The target was the tRNA-binding domain of methionine–tRNA ligase from Methanosarcina acetivorans, the enzyme that loads methionine onto its tRNA. The site lay mostly across β-strands and their adjoining loops, with a little helix at one edge, and mixed exposed hydrophobic side chains with charged ones.

Target sequence: DFAKLDIRVGKVLFVEPVKKSRKLLRVEVDIGEEKPRQLVAGMASYYTSEELVGKYVVVLANLKPAKLCGVESNGMMLAADDGGAIVAALMPDKEIKPGSRIR

The starting binder was a 121-residue nanobody: EVQLVESGGGVVQPGGSLRLSCAASGFTSSIDIMYWYRQAAGIERELIASISRSGFALYVDSVKGRFTISRDNSENTMYLQMNSLRAEDTGLYYCAATVRHRGSNRPTKYWGQGTLVTVSS

In silico complex, binder last:
């Protein structure tokens, strides 16, 4: 069951707020594909662009595309949520090749 | 000493072009991602373009089709070709770069001092 999920490490190349949303960030990640992958993540209240660019994150890559506030999202950046005050993106502790599989 | 030095700023008329350069020196590790930011008066500095070591160039919508970011890894130099300049492109343009320390997911980000671009008639 876990093996059916395509979960990979992605290197964050670019982050900007989504216009007309206080909650959404547009994120471009390198997950080892020919081109960066665009994601939309509900993390603007918890992260600035500067806190994410250049870092490695965990990406669920086999979701159907979705649009959020008119911006296409081709996956999900995984985060832990404590149910109130804190949302924390999952990140590998050490440097690892973009596209590395989570198991 | 690690340095990023921007050049190429100046005064240009609307519709004109400028080419900015960012020369990196003093880095002992390979530079990962390089960035251009700009800061208009009274506004927080904003990321406008980035380019990865492998050449993935990414932009905000407001500059797509007008600005082109490029880099020369052998010279540790990044460029921003700015065409069809508009008054709202006026601002202080900063180069930034990230370097990874071995084995860490905590990149260090370095900044230049900025170069001024003024678009006015």
């Amino acid at each position: 069951d876990f093996a059916k999920l395509d979960i990979r490490v992605g290197k964050v190349l670019f982050v900007e707020p989504v216009k007309k949303s206080r909650k959404l960030l547009r994120v471009e990640v390198d997950i080892g594909e020919e081109k960066p992958r665009q994601l939309v993540a509900g993390m603007a209240s918890y992260y600035t662009s500067e806190e994410l660019v250049g870092k490695y994150v965990v990406v669920l890559a086999n979701l159907k595309p979705a649009k959020l506030c008119g911006v296409e999202s081709n996956g999900m950046m995984l985060a832990a949520d404590d149910g109130g005050a804190i949302v924390a993106a999952l990140m590998p502790d050490k440097e690892i090749k973009p596209g590395s599989r989570i198991r | 000493e690690v340095q990023l030095v921007e050049s190429g700023g100046g005064v240009v008329q609307p519709g004109g072009s400028l080419r900015l350069s960012c020369a990196a020196s003093g880095f002992t590790s390979s530079i990962d991602i390089m960035y251009w930011y700009r800061q208009a008066a009274g506004i927080e500095r904003e990321l406008i373009a980035s380019i990865s070591r492998s050449g993935f160039a990414l932009y905000v919508d407001s500059v797509k089709g007008r600005f082109t970011i490029s880099r020369d890894n052998s010279e540790n130099t990044m460029y921003l070709q700015m065409n069809s300049l508009r008054a709202e492109d006026t601002g202080l343009y900063y180069c930034a770069a990230t370097v990874r320390h071995r084995g860490s997911n905590r990149p260090t980000k370095y900044w230049g001092q900025g170069t001024l671009v003024t678009v006015s008639s």

All structures and changes in binding described here were computed, and none was checked by experiment. Numbering runs sequentially along each chain and follows no antibody scheme. Each candidate was one swap made on the baseline, meaning the best design up to that point.

The Asn105Leu form of the binder was predicted to grip the target less tightly than the starting design. In CDR3, Asn105 had hydrogen-bonded to the target backbone at Tyr56 and Pro92 while resting against Tyr56. Leucine lay against the target's Asp93 and Lys94 instead, and binder Pro107 lost touch with target Lys55. A bulky hydrocarbon probably fitted poorly beside those polar backbone groups, and asparagine stayed.

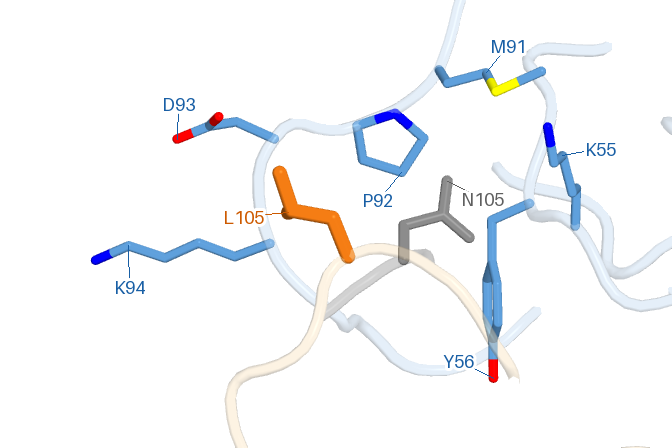
Asn105Leu beside target Tyr56, Pro92, Asp93 and Lys94, with the old side chain in gray, the new one in orange and target residues in blue. Throughout, dashed lines are the polar contacts of just the one model drawn; the text counts only contacts that most of the models share.

Tyr59Ile came out as probably far looser than the baseline. Tyr59, in CDR2, had used its backbone to hydrogen-bond to target Arg26, and the isoleucine candidate could not be placed reliably on the target. Isoleucine has the same backbone groups, so that contact alone did not explain the loss.

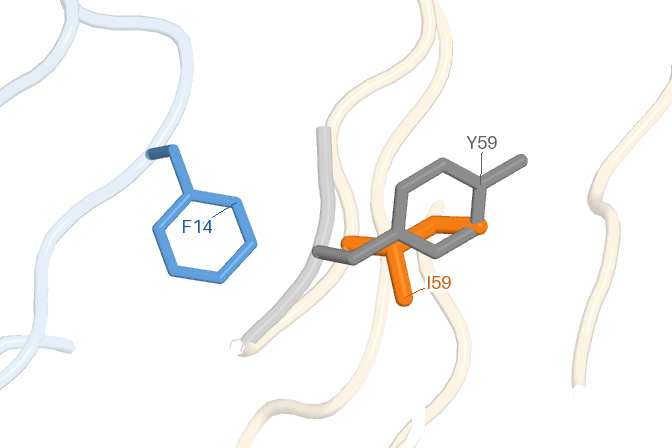
Tyr59Ile near target Phe14.

Arg100Lys was predicted to leave binding essentially unchanged. The CDR3 arginine had hydrogen-bonded to the target's Tyr56 and Gly54 backbone, lying along Tyr56 and Glu95. Lysine gave up the Gly54 bond, kept the rest and formed a salt bridge with Glu95, while binder Arg45 paired with target Glu50. The trade between two long, positive side chains seemed to balance out, and the baseline stood.

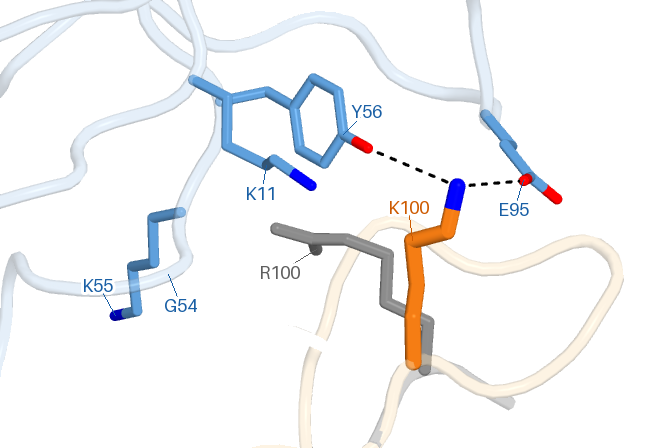
Arg100Lys with target Gly54, Tyr56 and Glu95.

As I read the prediction, Leu58Val was a non-event for binding. Leu58 in CDR2 had covered the target's Leu13, Phe14, Glu28 and Pro36, whereas the shorter valine reached only Phe14 and Glu28. Elsewhere, binder Ile33 picked up target Lys11 and binder Pro107 left target Lys55. A smaller aliphatic residue was apparently adequate here, but it was not carried forward.

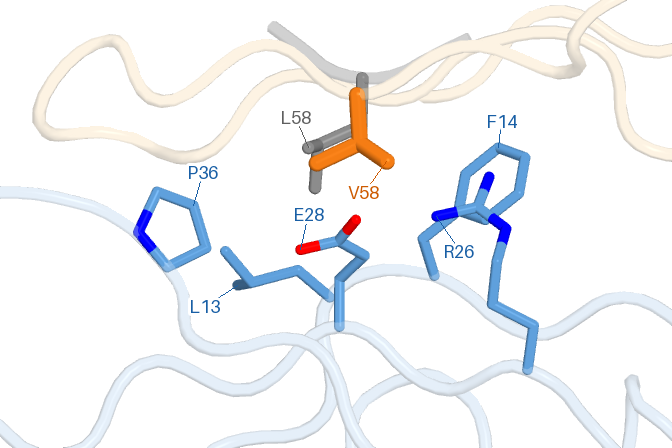
Leu58Val among target Leu13, Phe14, Glu28 and Pro36.

Relative to the baseline, Asp32Asn greatly weakened the modelled association. Asp32 in CDR1 had formed a salt bridge with target Lys11, and with asparagine no dependable complex emerged. Because the swap nearly preserved the shape while removing the charge, I took the ion pair to be what mattered.

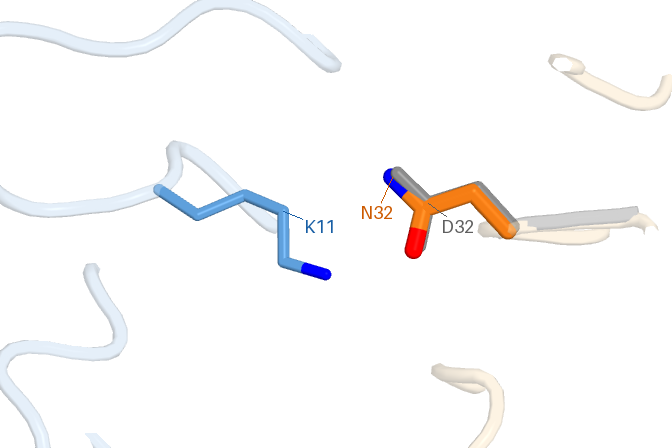
Asp32Asn beside target Lys11, with the variant laid onto the earlier design's pose.

With Lys109His, the binder was expected to fall far below the baseline. Lys109 in CDR3 had reached target Glu50 to make a salt bridge, and the histidine candidate found no convincing way to sit on the target. Shorter and mostly uncharged at neutral pH, histidine may have lost that pairing without offering a useful contact in return.

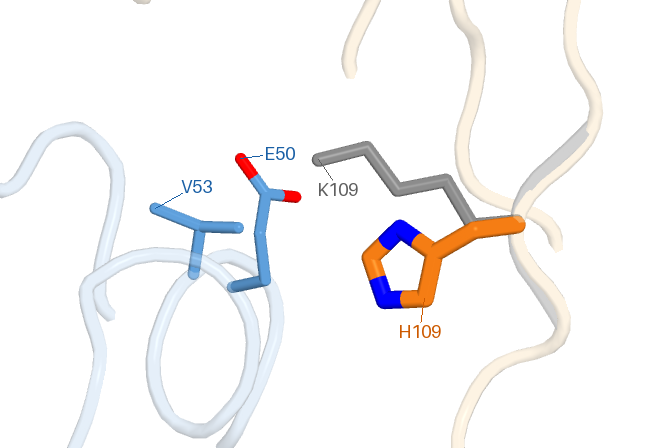
Lys109His near target Glu50 and Val53, with the variant laid onto the earlier design's pose.

The Phe56Arg form was predicted to hold the target much less tightly. The binder's Phe56, in CDR2, had spread across the target's Leu13, Asp30, Glu34, Lys35 and Pro36. With arginine, the binder's placement became uncertain. The nearby acids might seem to invite a positive charge, but the patch more likely needed a broad nonpolar face against its leucine, its proline and the carbon stems of its charged residues.

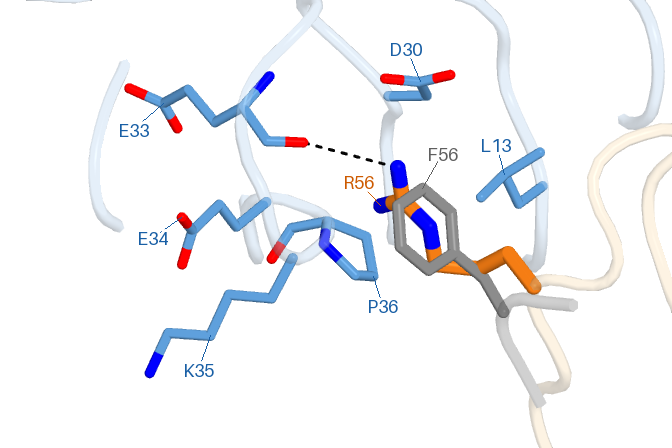
Phe56Arg with target Leu13, Asp30, Glu34, Lys35 and Pro36.

Arg100Asn registered as probably tighter than the baseline. The short amide kept a hydrogen bond to target Tyr56 and contact with Glu95, and it bonded to target Lys11 instead of the Gly54 backbone. The rest of CDR3 adjusted: binder Ser104 made a backbone-to-backbone hydrogen bond with target Glu95, binder Asn105 moved from target Tyr56 toward Asp93 and Lys94, and binder Pro107 left target Gly54. Since lysine had made no difference, I suspected that a shorter, neutral residue let CDR3 settle against this target loop. This candidate became the baseline.

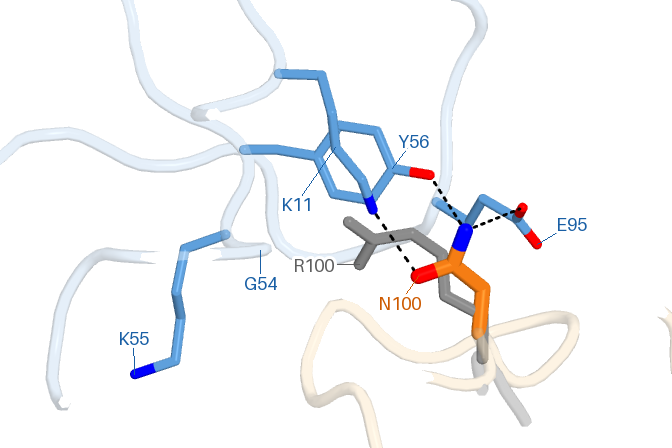
Arg100Asn with target Lys11, Gly54, Tyr56 and Glu95.

In the calculations, Phe56Trp left binding about where it was. Tryptophan covered the same target patch as phenylalanine and added a hydrogen bond to the target's Glu34 backbone, while binder Pro107 slipped off target Lys55. Set beside the arginine result, this suggested that the aromatic face was the useful feature, with no net profit from the extra bond. Phenylalanine was retained.

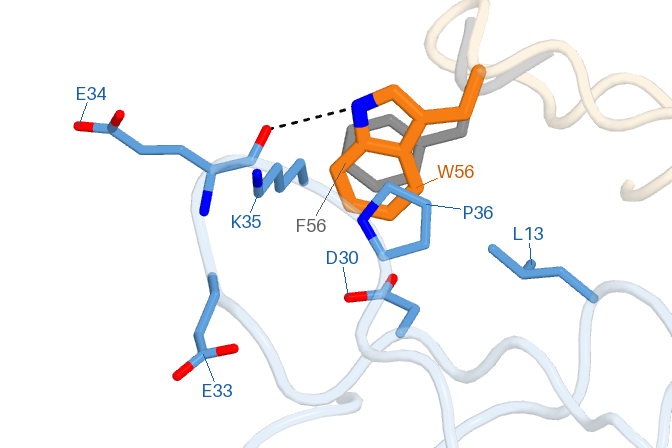
Phe56Trp against target Leu13, Asp30, Glu34, Lys35 and Pro36.

The way I saw it, Tyr35Met was a gain in predicted binding. Both side chains at this CDR1 position rested on target Val53, so the differences lay around them. Binder Ile33 now reached Val53 too, and in the framework, Arg45 formed a salt bridge with target Glu50 and Leu47 met target Ser49. In exchange, binder Asn100 let go of target Lys11 and Glu95, and binder Pro107 of target Lys55. The slimmer, more flexible methionine may have allowed its neighbours to approach more closely. It joined Asn100 in the baseline.

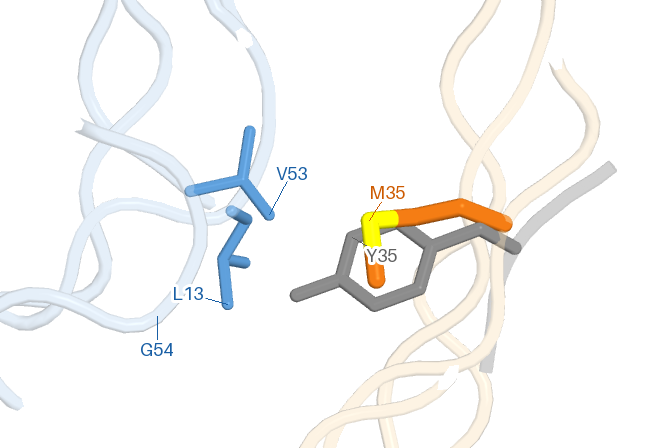
Tyr35Met beside target Leu13, Val53 and Gly54.

Against that baseline, Asn105Asp weakened the computed association. Asn105 by then touched the target's Met91, Asp93 and Lys94 and hydrogen-bonded to its Pro92 backbone. Aspartate held no lasting contact, although binder Asn100 regained target Glu95. A carboxylate cannot donate a hydrogen bond to a backbone carbonyl, and its charge was probably unwelcome near the target's Asp93 and Glu95.

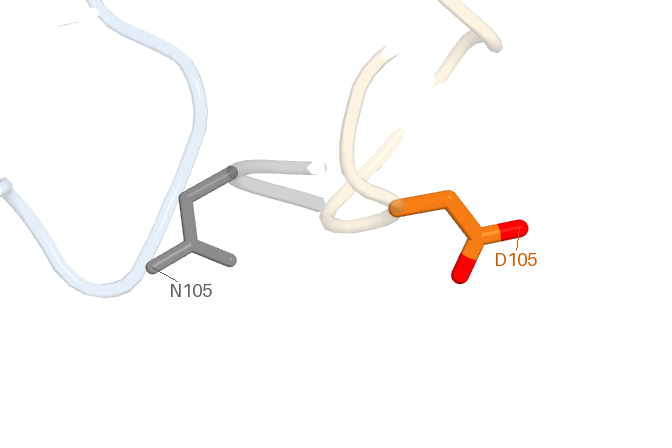
Asn105Asp, with the old binder laid onto the new pose and no target residue close enough to draw.

With Asn105Ala, the binder likely ranked alongside the baseline. Alanine could not make the side-chain hydrogen bond, but it tucked against the target's Tyr56, Pro92 and Lys94, and binder Pro107 recovered target Lys55. The bond therefore looked dispensable, and the trouble with leucine and aspartate more plausibly came from shape and charge. The baseline kept asparagine.

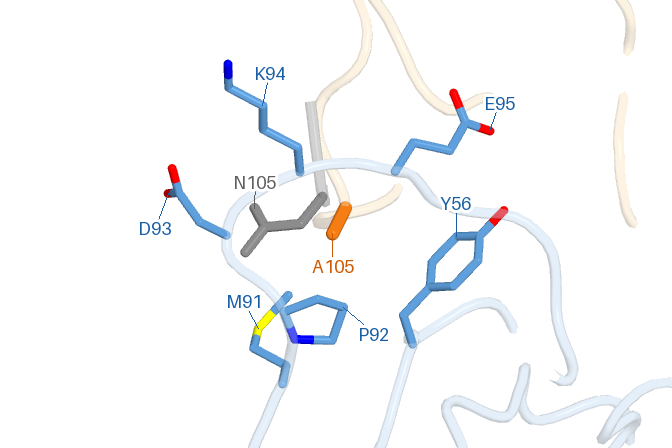
Asn105Ala among target Tyr56, Pro92, Asp93 and Lys94.

The Met35Trp form gripped the target far less tightly in the model. Tryptophan touched the target's Val53 and Gly54 and even hydrogen-bonded to its Leu13 backbone. However, the binder's Ile33, Leu47 and Phe56 lost their respective contacts with target Val53, Ser49 and Leu13. The large ring seemed to prop the interface open, which agreed with methionine having outperformed tyrosine.

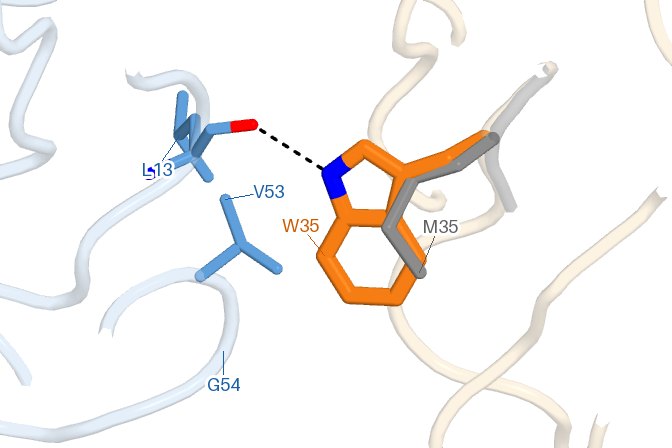
Met35Trp beside target Leu13, Val53 and Gly54.

Ile33Tyr was flagged as probably much looser than the baseline. This CDR1 isoleucine had nestled among the target's Lys11, Leu13 and Val53, and the tyrosine candidate gave no trustworthy pose. My inference was that a niche suited to a compact, branched hydrocarbon could not take a long ring with a polar tip.

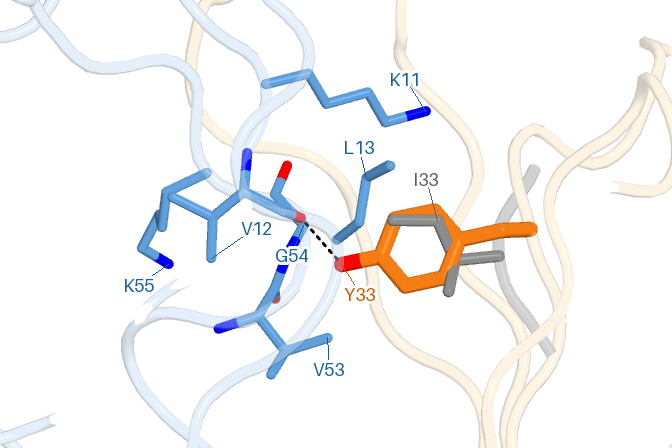
Ile33Tyr with target Lys11, Leu13 and Val53.

Leu58Trp was predicted to weaken binding sharply. Of leucine's target partners, Leu13, Phe14, Glu28 and Pro36, tryptophan kept only Phe14. Binder Ile33 and Met35 also came away from target Val53, and binder Tyr37 from target Glu50. New hydrogen bonds from binder Gly103 and Asn105 to the target backbone at Glu95 and Tyr56 did not compensate. Given that valine had been tolerated, excess bulk was the likely fault.

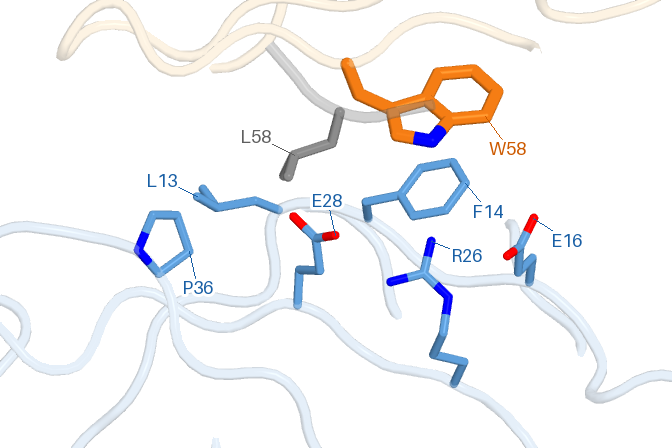
Leu58Trp among target Leu13, Phe14, Glu28 and Pro36.

To my eye, His101Arg made no real difference to computed binding. Histidine and arginine at this CDR3 position both merely grazed target Glu95, although binder Pro107 regained target Lys55. The added charge formed no salt bridge, presumably because it sat too far out on the rim, and the swap was not kept.

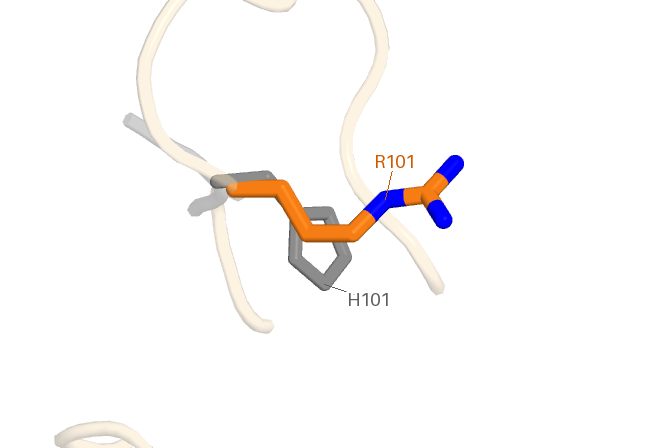
His101Arg, with no target residue near enough to be drawn.

Relative to the baseline, Lys109Phe strengthened the predicted association. In this background, lysine had been hydrogen-bonding to the backbone of target Glu50 and no longer made its original salt bridge. Phenylalanine lay against Glu50 instead. Binder Tyr37 shifted from that glutamate to a hydrogen bond with target Ser49, binder Thr98 met target Val53, and binder Asn105 regained the backbone of target Tyr56. The salt bridge from binder Arg45 disappeared, but so did a close approach of like charges between binder Asp61 and target Glu16.

A flat, nonpolar ring may have seated this edge better. Histidine is smaller and more polar, and had been tried in a different background, either of which could account for its opposite result. Phe109 entered the baseline.

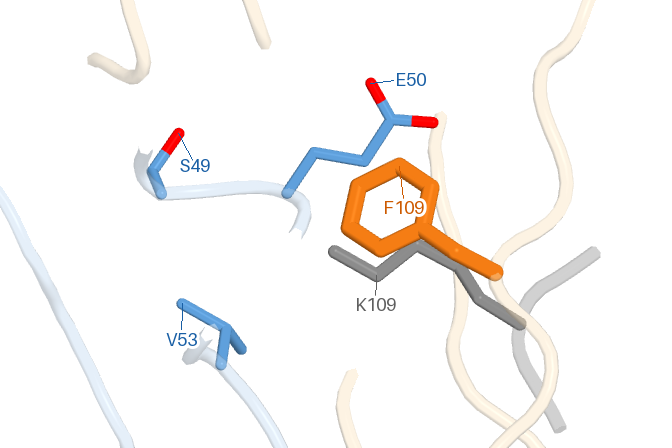
Lys109Phe beside target Ser49, Glu50 and Val53.

With Phe109Met, expected binding dropped far below the baseline. The nanobody adopted a different pose, in which methionine touched the target's Leu13 and Pro36 rather than Glu50. Those contacts belonged to another arrangement and said little about the original one, but hydrophobicity alone appeared insufficient at this position. Phenylalanine stayed.

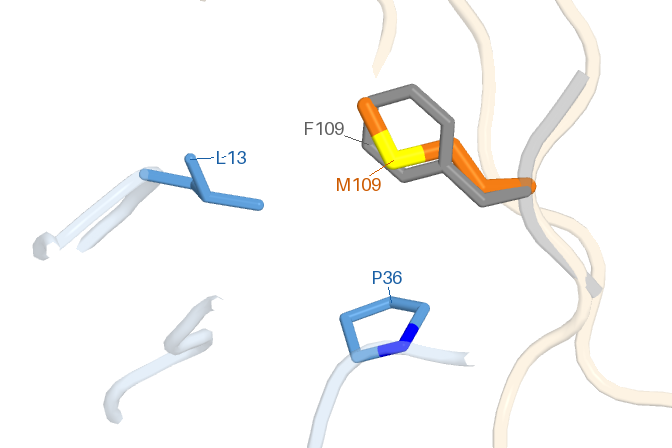
Phe109Met with target Leu13 and Pro36, the old binder laid onto the new pose.

The best design overall was Tyr35Met/Arg100Asn/Lys109Phe, which had a confidently modelled interface and was predicted to bind far better than the start.

Its sequence was: EVQLVESGGGVVQPGGSLRLSCAASGFTSSIDIMMWYRQAAGIERELIASISRSGFALYVDSVKGRFTISRDNSENTMYLQMNSLRAEDTGLYYCAATVNHRGSNRPTFYWGQGTLVTVSS

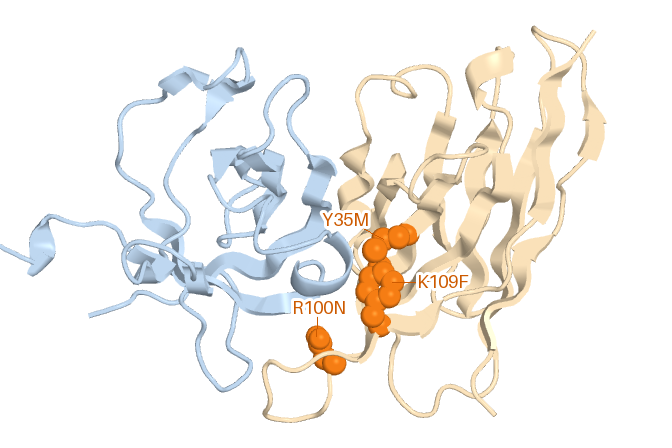
The whole final complex, with the target in pale blue, the binder in pale orange and the side chains of Tyr35Met/Arg100Asn/Lys109Phe as orange spheres.

Taken together, the predictions favored a binder that covered the target's Leu13, Phe14 and Val53 with modestly sized hydrophobic side chains: isoleucine at binder position 33, methionine at 35, and leucine or valine at 58. Around that centre, they favored a negative charge at 32 facing target Lys11, phenylalanine or tryptophan at 56 over target Leu13 and Pro36, and phenylalanine at 109 against target Glu50. Binder Tyr59 was worth keeping, though its contacts did not show why. In CDR3, asparagine did better at 100 than either long, positive residue, and 105 suited a small, neutral asparagine or alanine.

The choices to avoid, by these predictions, were large rings at binder positions 33, 35 and 58, loss of the charge at 32, arginine at 56, isoleucine at 59, leucine or aspartate at 105, and histidine or methionine at 109. An extra hydrogen bond was no guarantee of better predicted binding, least of all when the side chain making it cost its neighbours their contacts.